Interviewer: How does a nanobody grip a site that mixes exposed hydrophobic side chains, flexible lysines and the polar backbone of a strand? The target is bacterial D-tyrosyl-tRNA(Tyr) deacylase: MISHVVMWKLKNISEGDEVVRRLKNLEGKIPGLISIEAGADTNRSDAAWDVVLISTHESKDALDSYQVHPDHMEVKKFIGSVAAERAVVDFSGS

The starting nanobody is: QVQLQESGGGLVQAGGSLRLSCAASRSIPGPVYRNWYRQPPGMQRELVATISKGGIAGYADSVKGRFTISRDRARNTVYLQMNSLKPEDTGVYYCNAFKLNELTGQTREYWGQGTQVTVSS

Co-folded model of the target and the binder:
Amino acid sequence: MISHVVMWKLKNISEGDEVVRRLKNLEGKIPGLISIEAGADTNRSDAAWDVVLISTHESKDALDSYQVHPDHMEVKKFIGSVAAERAVVDFSGS
Amino acid sequence: QVQLQESGGGLVQAGGSLRLSCAASRSIPGPVYRNWYRQPPGMQRELVATISKGGIAGYADSVKGRFTISRDRARNTVYLQMNSLKPEDTGVYYCNAFKLNELTGQTREYWGQGTQVTVSS
């Protein structure tokens, strides 16, 4: 089981709700995707990023397939039009 | 400047096969996805197949099991093998290269001009 955590800073924070909506819409559509959670930061501390994705995948192969799935590719395209910074952690949770 | 050129489209009877090619004028550096989109008559363009830099392929449900994307890195060329074609596969097929900047999340796209595929019953 692989946990995939991505954070973005957006060019315009007003785009955050749409990013979250598109990410959540992937639930149930991609084989090997176990769970998906996304949210816009609400506390807005000095260290805050703007949006987070937390997904879990059956295996590394499942994560690789997720990265090329057509529904996810369209989400990447949208996020690419509004993103300014990206950070990622992938880890094994069993 | 990268240019993409599709070839291999045409008219085919239902149940037949076609192989599309997409040649890039030069290698595209960095992490890049190579894609095939199609636009059926009167409909919006849809992504049907993608292949990552590492060779991992993804497909739309409507073509899974019938279409295969592959690539020849030496020729900067990507192929779409289309088997068991149906009239609903009719449309203009576009190749696309999609480059992701992993540090910013920003993306850049390159598009071909399209090739017509017509599947008659």
């Amino acid at each position: 089981m692989i946990s995939h955590v991505v954070m973005w800073k957006l060019k315009n924070i007003s785009e955050g709700d749409e990013v979250v909506r598109r990410l959540k819409n992937l639930e149930g559509k991609i084989p090997g995707l176990i769970s998906i959670e996304a949210g816009a930061d609400t506390n807005r501390s000095d260290a805050a990023w703007d949006v987070v994705l937390i997904s879990t995948h059956e295996s590394k192969d499942a994560l690789d397939s997720y990265q090329v799935h057509p529904d996810h590719m369209e989400v990447k395209k949208f996020i690419g039009s509004v993103a300014a910074e990206r950070a990622v952690v992938d880890f094994s949770g069993s | 400047q990268v240019q993409l050129q599709e070839s291999g489209g045409g008219l085919v009877q239902a149940g037949g096969s076609l192989r599309l090619s997409c040649a890039a004028s030069r290698s595209i550096p960095g992490p890049v996805y190579r894609n095939w989109y199609r636009q059926p008559p009167g409909m919006q363009r849809e992504l049907v197949a993608t292949i990552s830099k590492g060779g991992i392929a993804g497909y739309a449900d409507s073509v899974k099991g019938r279409f295969t994307i592959s690539r020849d890195r030496a020729r900067n060329t990507v192929y779409l093998q289309m088997n068991s074609l149906k009239p609903e596969d009719t449309g203009v097929y576009y190749c696309n290269a999609f480059k992701l900047n992993e540090l910013t999340g920003q993306t850049r796209e390159y598009w071909g001009q399209g090739t017509q595929v017509t599947v008659s019953s």

Designer: The structures are modeled, so every binding effect is a prediction, not a measurement. Numbering is sequential along each chain, with no antibody scheme. The binder's CDR1, CDR2 and framework meet a helical patch around target Val68 and Met73, while CDR3 crosses target Lys76 and Lys77 to reach the strand at Glu85 and Arg86.

Interviewer: What happens with binder Ile56 to Trp and Tyr59 to Phe?

Designer: In CDR2, Ile56 rests against target Asp64, and Tyr59 grazes Pro70. The variant ties in silico, leaving the parent sequence unchanged. Trp56 reaches target Asp61, Asp64 and Val68 and hydrogen-bonds to Asp64, while Phe59 stays peripheral. The broader contact brings no evident gain.

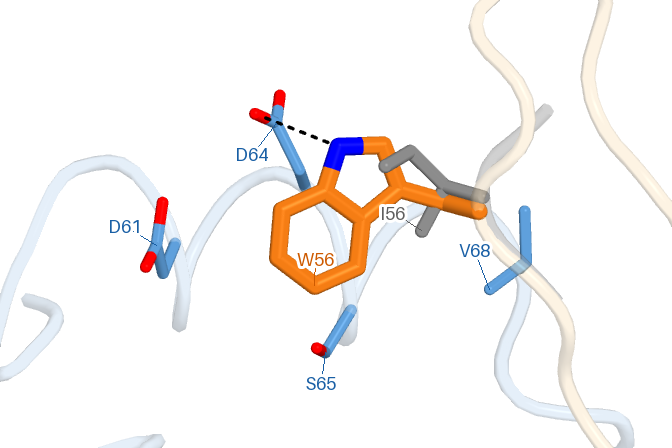
Ile56 to Trp beside target Asp61, Asp64 and Val68, with the old side chain gray, the new orange and target residues blue. These views use one predicted model apiece and draw its polar contacts as dashes; a bond that most other predictions lack is treated as absent in the text.

Interviewer: And Tyr59 to Asn with Gln106 to Val?

Designer: Tyr59 skims target Pro70; Gln106, in CDR3, hydrogen-bonds to the target's Ala83 backbone. This pair badly underperforms in silico, and no reliable pose emerges. Valine cannot make a side-chain hydrogen bond, which may matter, but either mutation could be responsible.

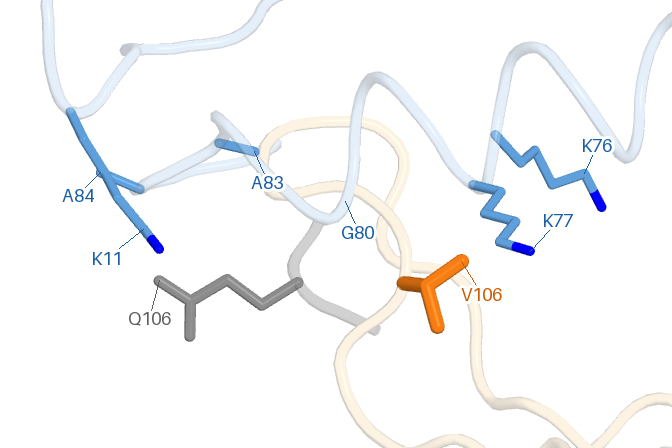
Gln106 to Val, overlaid on the parent's pose near target Gly80 and Ala83.

Interviewer: What about Thr104 to Val?

Designer: Thr104 pairs its backbone with that of target Glu85. The variant underperforms in silico. Val104 only brushes target Ala84, and binder Glu102 and Leu103 lose their backbone bonds to Arg86. New contacts form with target Lys76 and Lys77, suggesting that replacing a hydroxyl with a methyl shifts the loop off the strand.

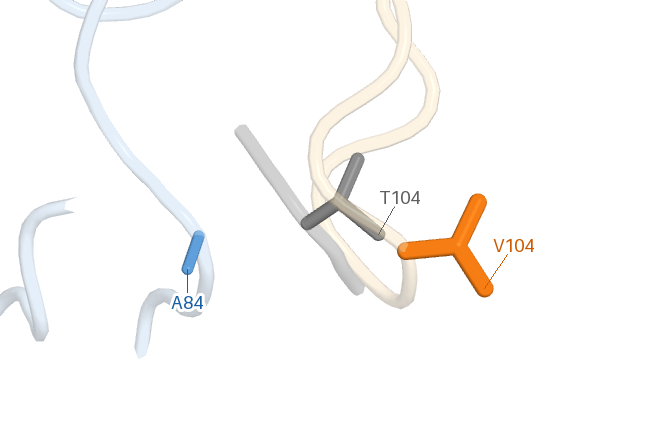
Thr104 to Val near target Ala84, with the old binder overlaid on the new pose.

Interviewer: And Leu100 to Phe?

Designer: Leu100, in CDR3, has no consistent target contact. Phenylalanine outperforms it in silico and enters the parent sequence. The ring lies against target Lys76 and Arg86, whose long, positively charged side chains probably suit an aromatic face.

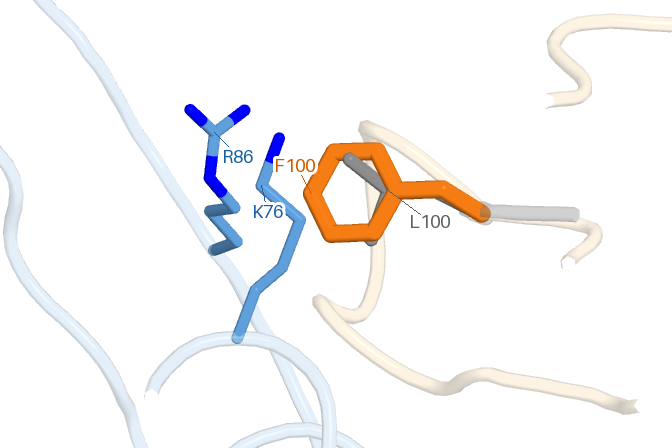
Leu100 to Phe beside target Lys76 and Arg86.

Interviewer: How about Tyr33 to Leu with Glu102 to Trp?

Designer: Tyr33, in CDR1, touches target Val68 and Met73 and hydrogen-bonds to Lys76; Glu102 bonds through its backbone to Arg86. In silico, the variant underperforms by a wide margin. It has no dependable pose. Losing tyrosine's ring and hydroxyl is a plausible cause, though the bulky tryptophan could also contribute.

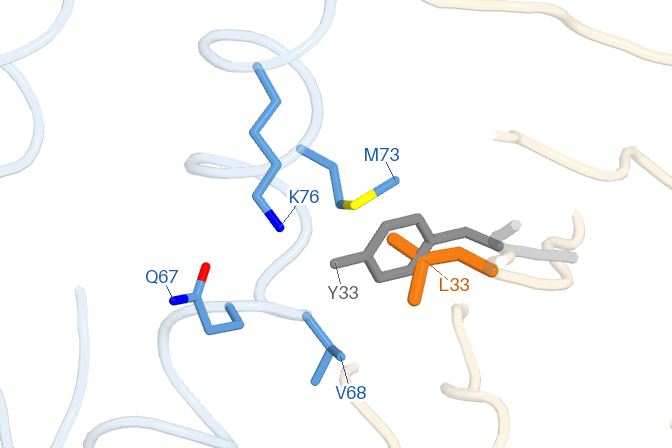
Tyr33 to Leu near target Val68, Met73 and Lys76.

Interviewer: What of Ala57 to Phe with Phe98 to Asp?

Designer: Ala57 grazes target Val68, while Phe98, in CDR3, lies against Met73, Lys76 and Lys77. The result is level in silico, and neither is kept. Phe57 and Asp98 make only glancing contact, and binder Thr104 and Thr107 lose their hold on target Glu85 and Gly80. Perhaps negative charge near the lysines compensates.

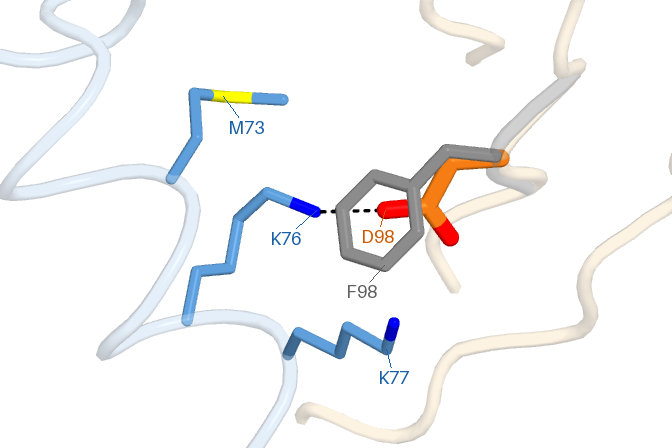
Phe98 to Asp near target Met73, Lys76 and Lys77.

Interviewer: And Ala57 to Thr?

Designer: Ala57 sits at the fringe of target Val68. The variant matches the parent sequence in silico and is set aside. Threonine's contact is just as faint, so this position seems to contribute little.

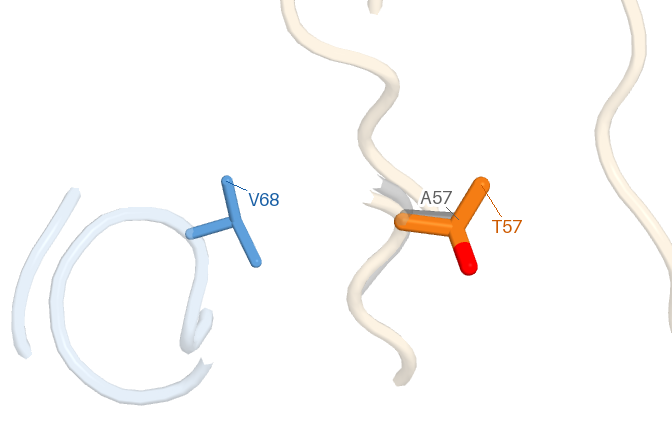
Ala57 to Thr beside target Val68.

Interviewer: What does Glu109 to Asp do?

Designer: Glu109, in CDR3, lies along target Lys77 and forms a salt bridge with it. Performance holds steady in silico, so glutamate stays. The shorter aspartate loses the packing but keeps the bridge, suggesting that charge matters more than length.

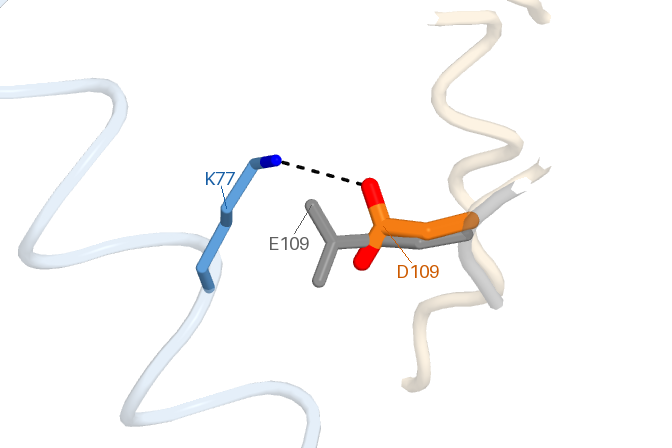
Glu109 to Asp beside target Lys77.

Interviewer: And Ile56 to His with Thr107 to Gln?

Designer: Ile56 touches target Asp64, and Thr107 sits over Gly80. Together the mutations underperform in silico. Both contacts persist, and His56 adds a hydrogen bond to Asp64, so the contacts don't explain the decline.

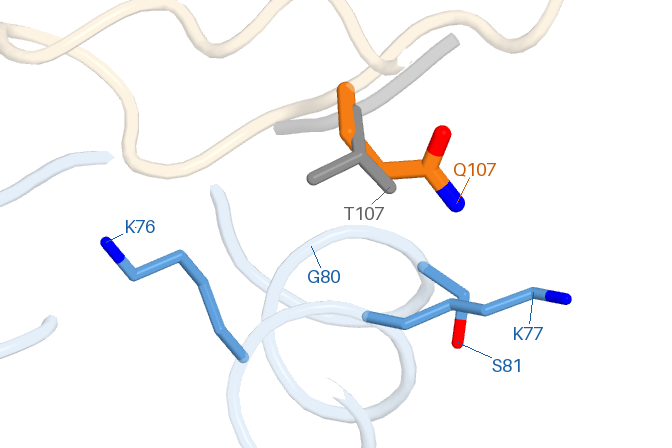
Thr107 to Gln near target Lys77, Gly80 and Ser81.

Interviewer: How about Ile56 to Phe with Gly105 to Ser?

Designer: Ile56 meets target Asp64; Gly105 lightly touches Ile79, Gly80, Ala83 and Arg86. This variant underperforms in silico. Phe56 adds target Val68 and Ser105 hydrogen-bonds to target Trp8, but binder Thr104, Gln106 and Thr107 lose their contacts. A side chain at 105 may displace the loop, although that mutation isn't isolated.

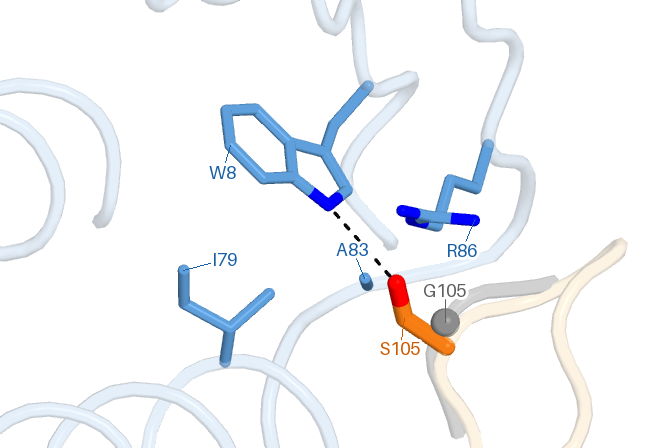
Gly105 to Ser near target Trp8, Ile79, Ala83 and Arg86.

Interviewer: And Phe98 to Leu with Leu103 to Arg?

Designer: Phe98 contacts target Met73, Lys76 and Lys77, while Leu103 pairs backbones with Arg86. The variant strongly outperforms in silico and becomes the parent sequence. Leu98 keeps only Lys77, Arg103 preserves the backbone bond, and binder Tyr33 now also rests against target Lys76. A smaller residue at 98 may let its neighbors settle, but the credit belongs to the pair.

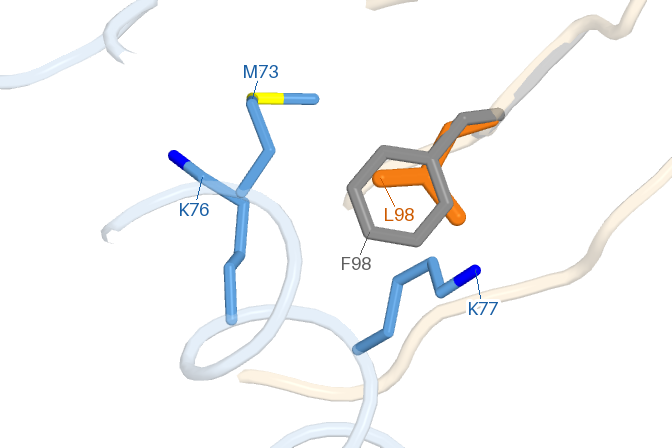
Phe98 to Leu near target Met73, Lys76 and Lys77.

Interviewer: What about Phe100 to Lys?

Designer: Phe100 leans on target Lys76 and Arg86. Lysine underperforms severely in silico, with no credible pose. It removes the ring and brings positive charge toward two positive residues, probably causing repulsion.

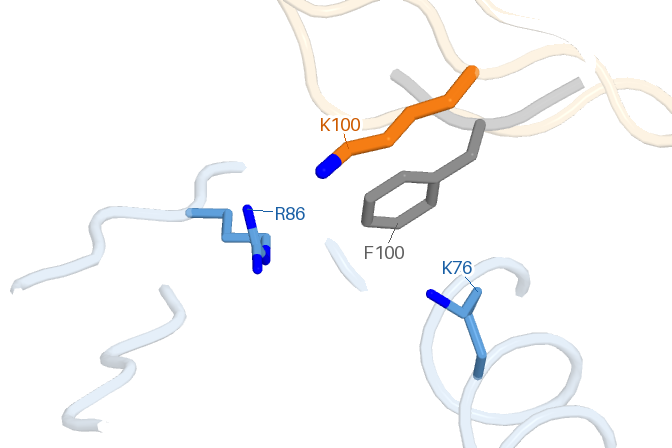
Phe100 to Lys, overlaid on the parent's pose beside target Lys76 and Arg86.

Interviewer: And Pro31 to Asn with Arg103 to His?

Designer: Pro31, in CDR1, makes no lasting target contact; Arg103 has the backbone bond to target Arg86. The pair outperforms in silico, and both carry forward. Asn31 remains unengaged and His103 keeps the bond, so the contacts leave the gain unexplained.

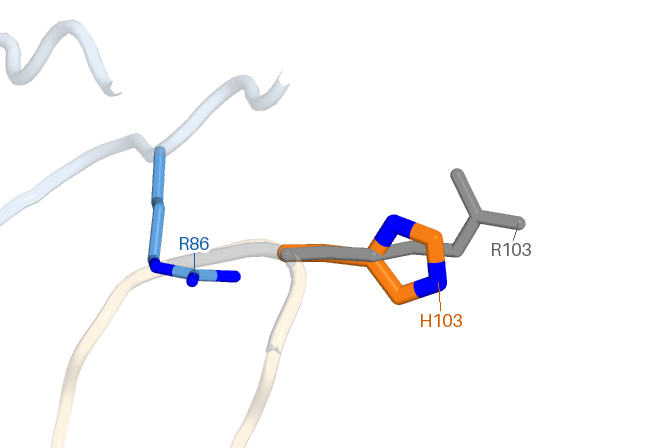
Arg103 to His beside target Arg86.

Interviewer: What happens with His103 to Leu?

Designer: His103 pairs backbones with target Arg86. The two versions are about even in silico, so histidine remains. Leucine makes the same bond, which apparently tolerates quite different side chains.

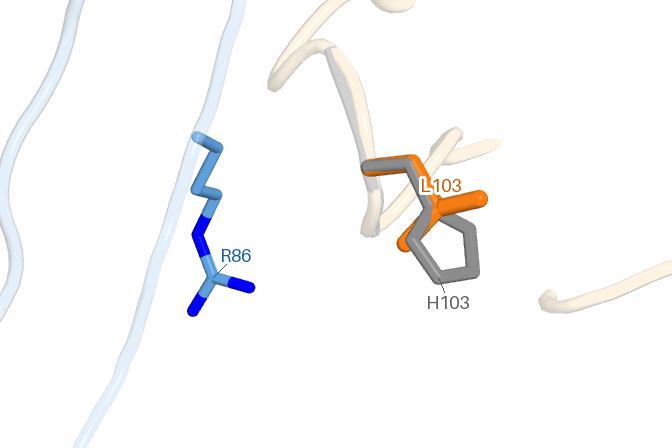
His103 to Leu beside target Arg86.

Interviewer: How about Thr107 to Leu with Glu109 to Gln?

Designer: Thr107 covers target Gly80, and Glu109 forms the salt bridge to Lys77. In silico, the combination underperforms. Leu107 shifts onto target Lys76 and Lys77, neutral Gln109 hardly reaches Lys77, and binder Thr104 loses its bond to Glu85. Both lost charge and added bulk could contribute.

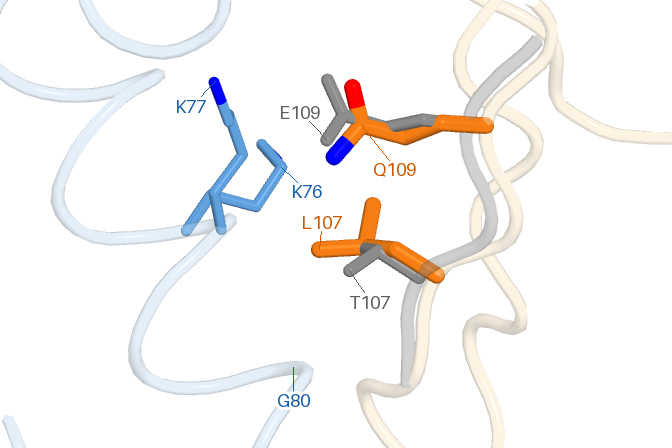
Thr107 to Leu and Glu109 to Gln near target Lys76, Lys77 and Gly80.

Interviewer: And Gly105 to Pro with Glu109 to Gln?

Designer: Gly105 skims the target around Gly80 and Ala83, while Glu109 pairs with Lys77. The variant underperforms heavily in silico and cannot be placed with confidence. Proline may distort the loop while glutamine gives up the salt bridge, but their effects aren't separated.

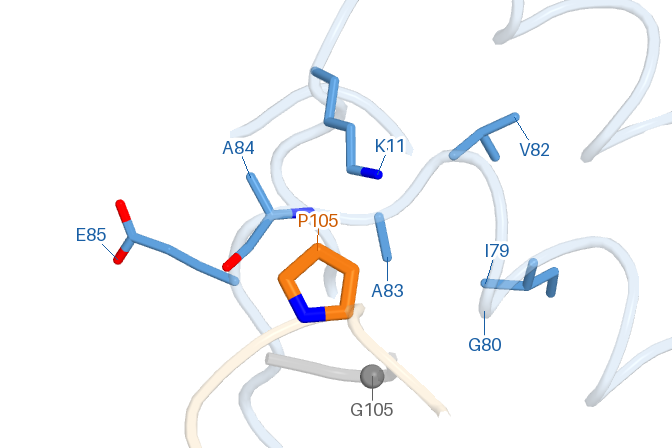
Gly105 to Pro, overlaid on the parent's pose near target Ile79, Gly80 and Ala83.

Interviewer: Which design comes out best?

Designer: The one carrying Pro31 to Asn, Phe98 to Leu, Leu100 to Phe and Leu103 to His. It far outperforms the start in silico, with a confidently predicted interface that includes a hydrogen bond from framework Tyr37 to target Lys77. Its sequence is: QVQLQESGGGLVQAGGSLRLSCAASRSIPGNVYRNWYRQPPGMQRELVATISKGGIAGYADSVKGRFTISRDRARNTVYLQMNSLKPEDTGVYYCNALKFNEHTGQTREYWGQGTQVTVSS

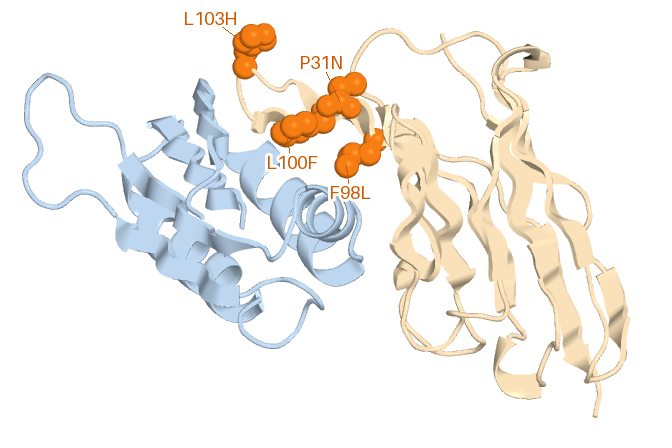
The final complex, with the target pale blue, the binder pale orange and mutated side chains as orange spheres.

Interviewer: So what does this target want from a binder?

Designer: The predictions favor covering the target's Val68, Pro70 and Met73 with the nonpolar surfaces of binder Tyr33, Leu47 and Thr50. They favor an aromatic ring at binder position 100 against target Lys76 and Arg86, and an acid at 109 for Lys77. Leucine at 98 looks suitable, though its support comes from a paired mutation.

Binder residues 102 to 104 hold the target strand through backbone bonds, with latitude in the side chain at 103. The models prefer keeping Thr104 and, on less direct evidence, flexible Gly105, polar Gln106 and compact Thr107. They argue against lysine at 100 and against mutations that loosen this loop from the strand, even when new contacts appear elsewhere.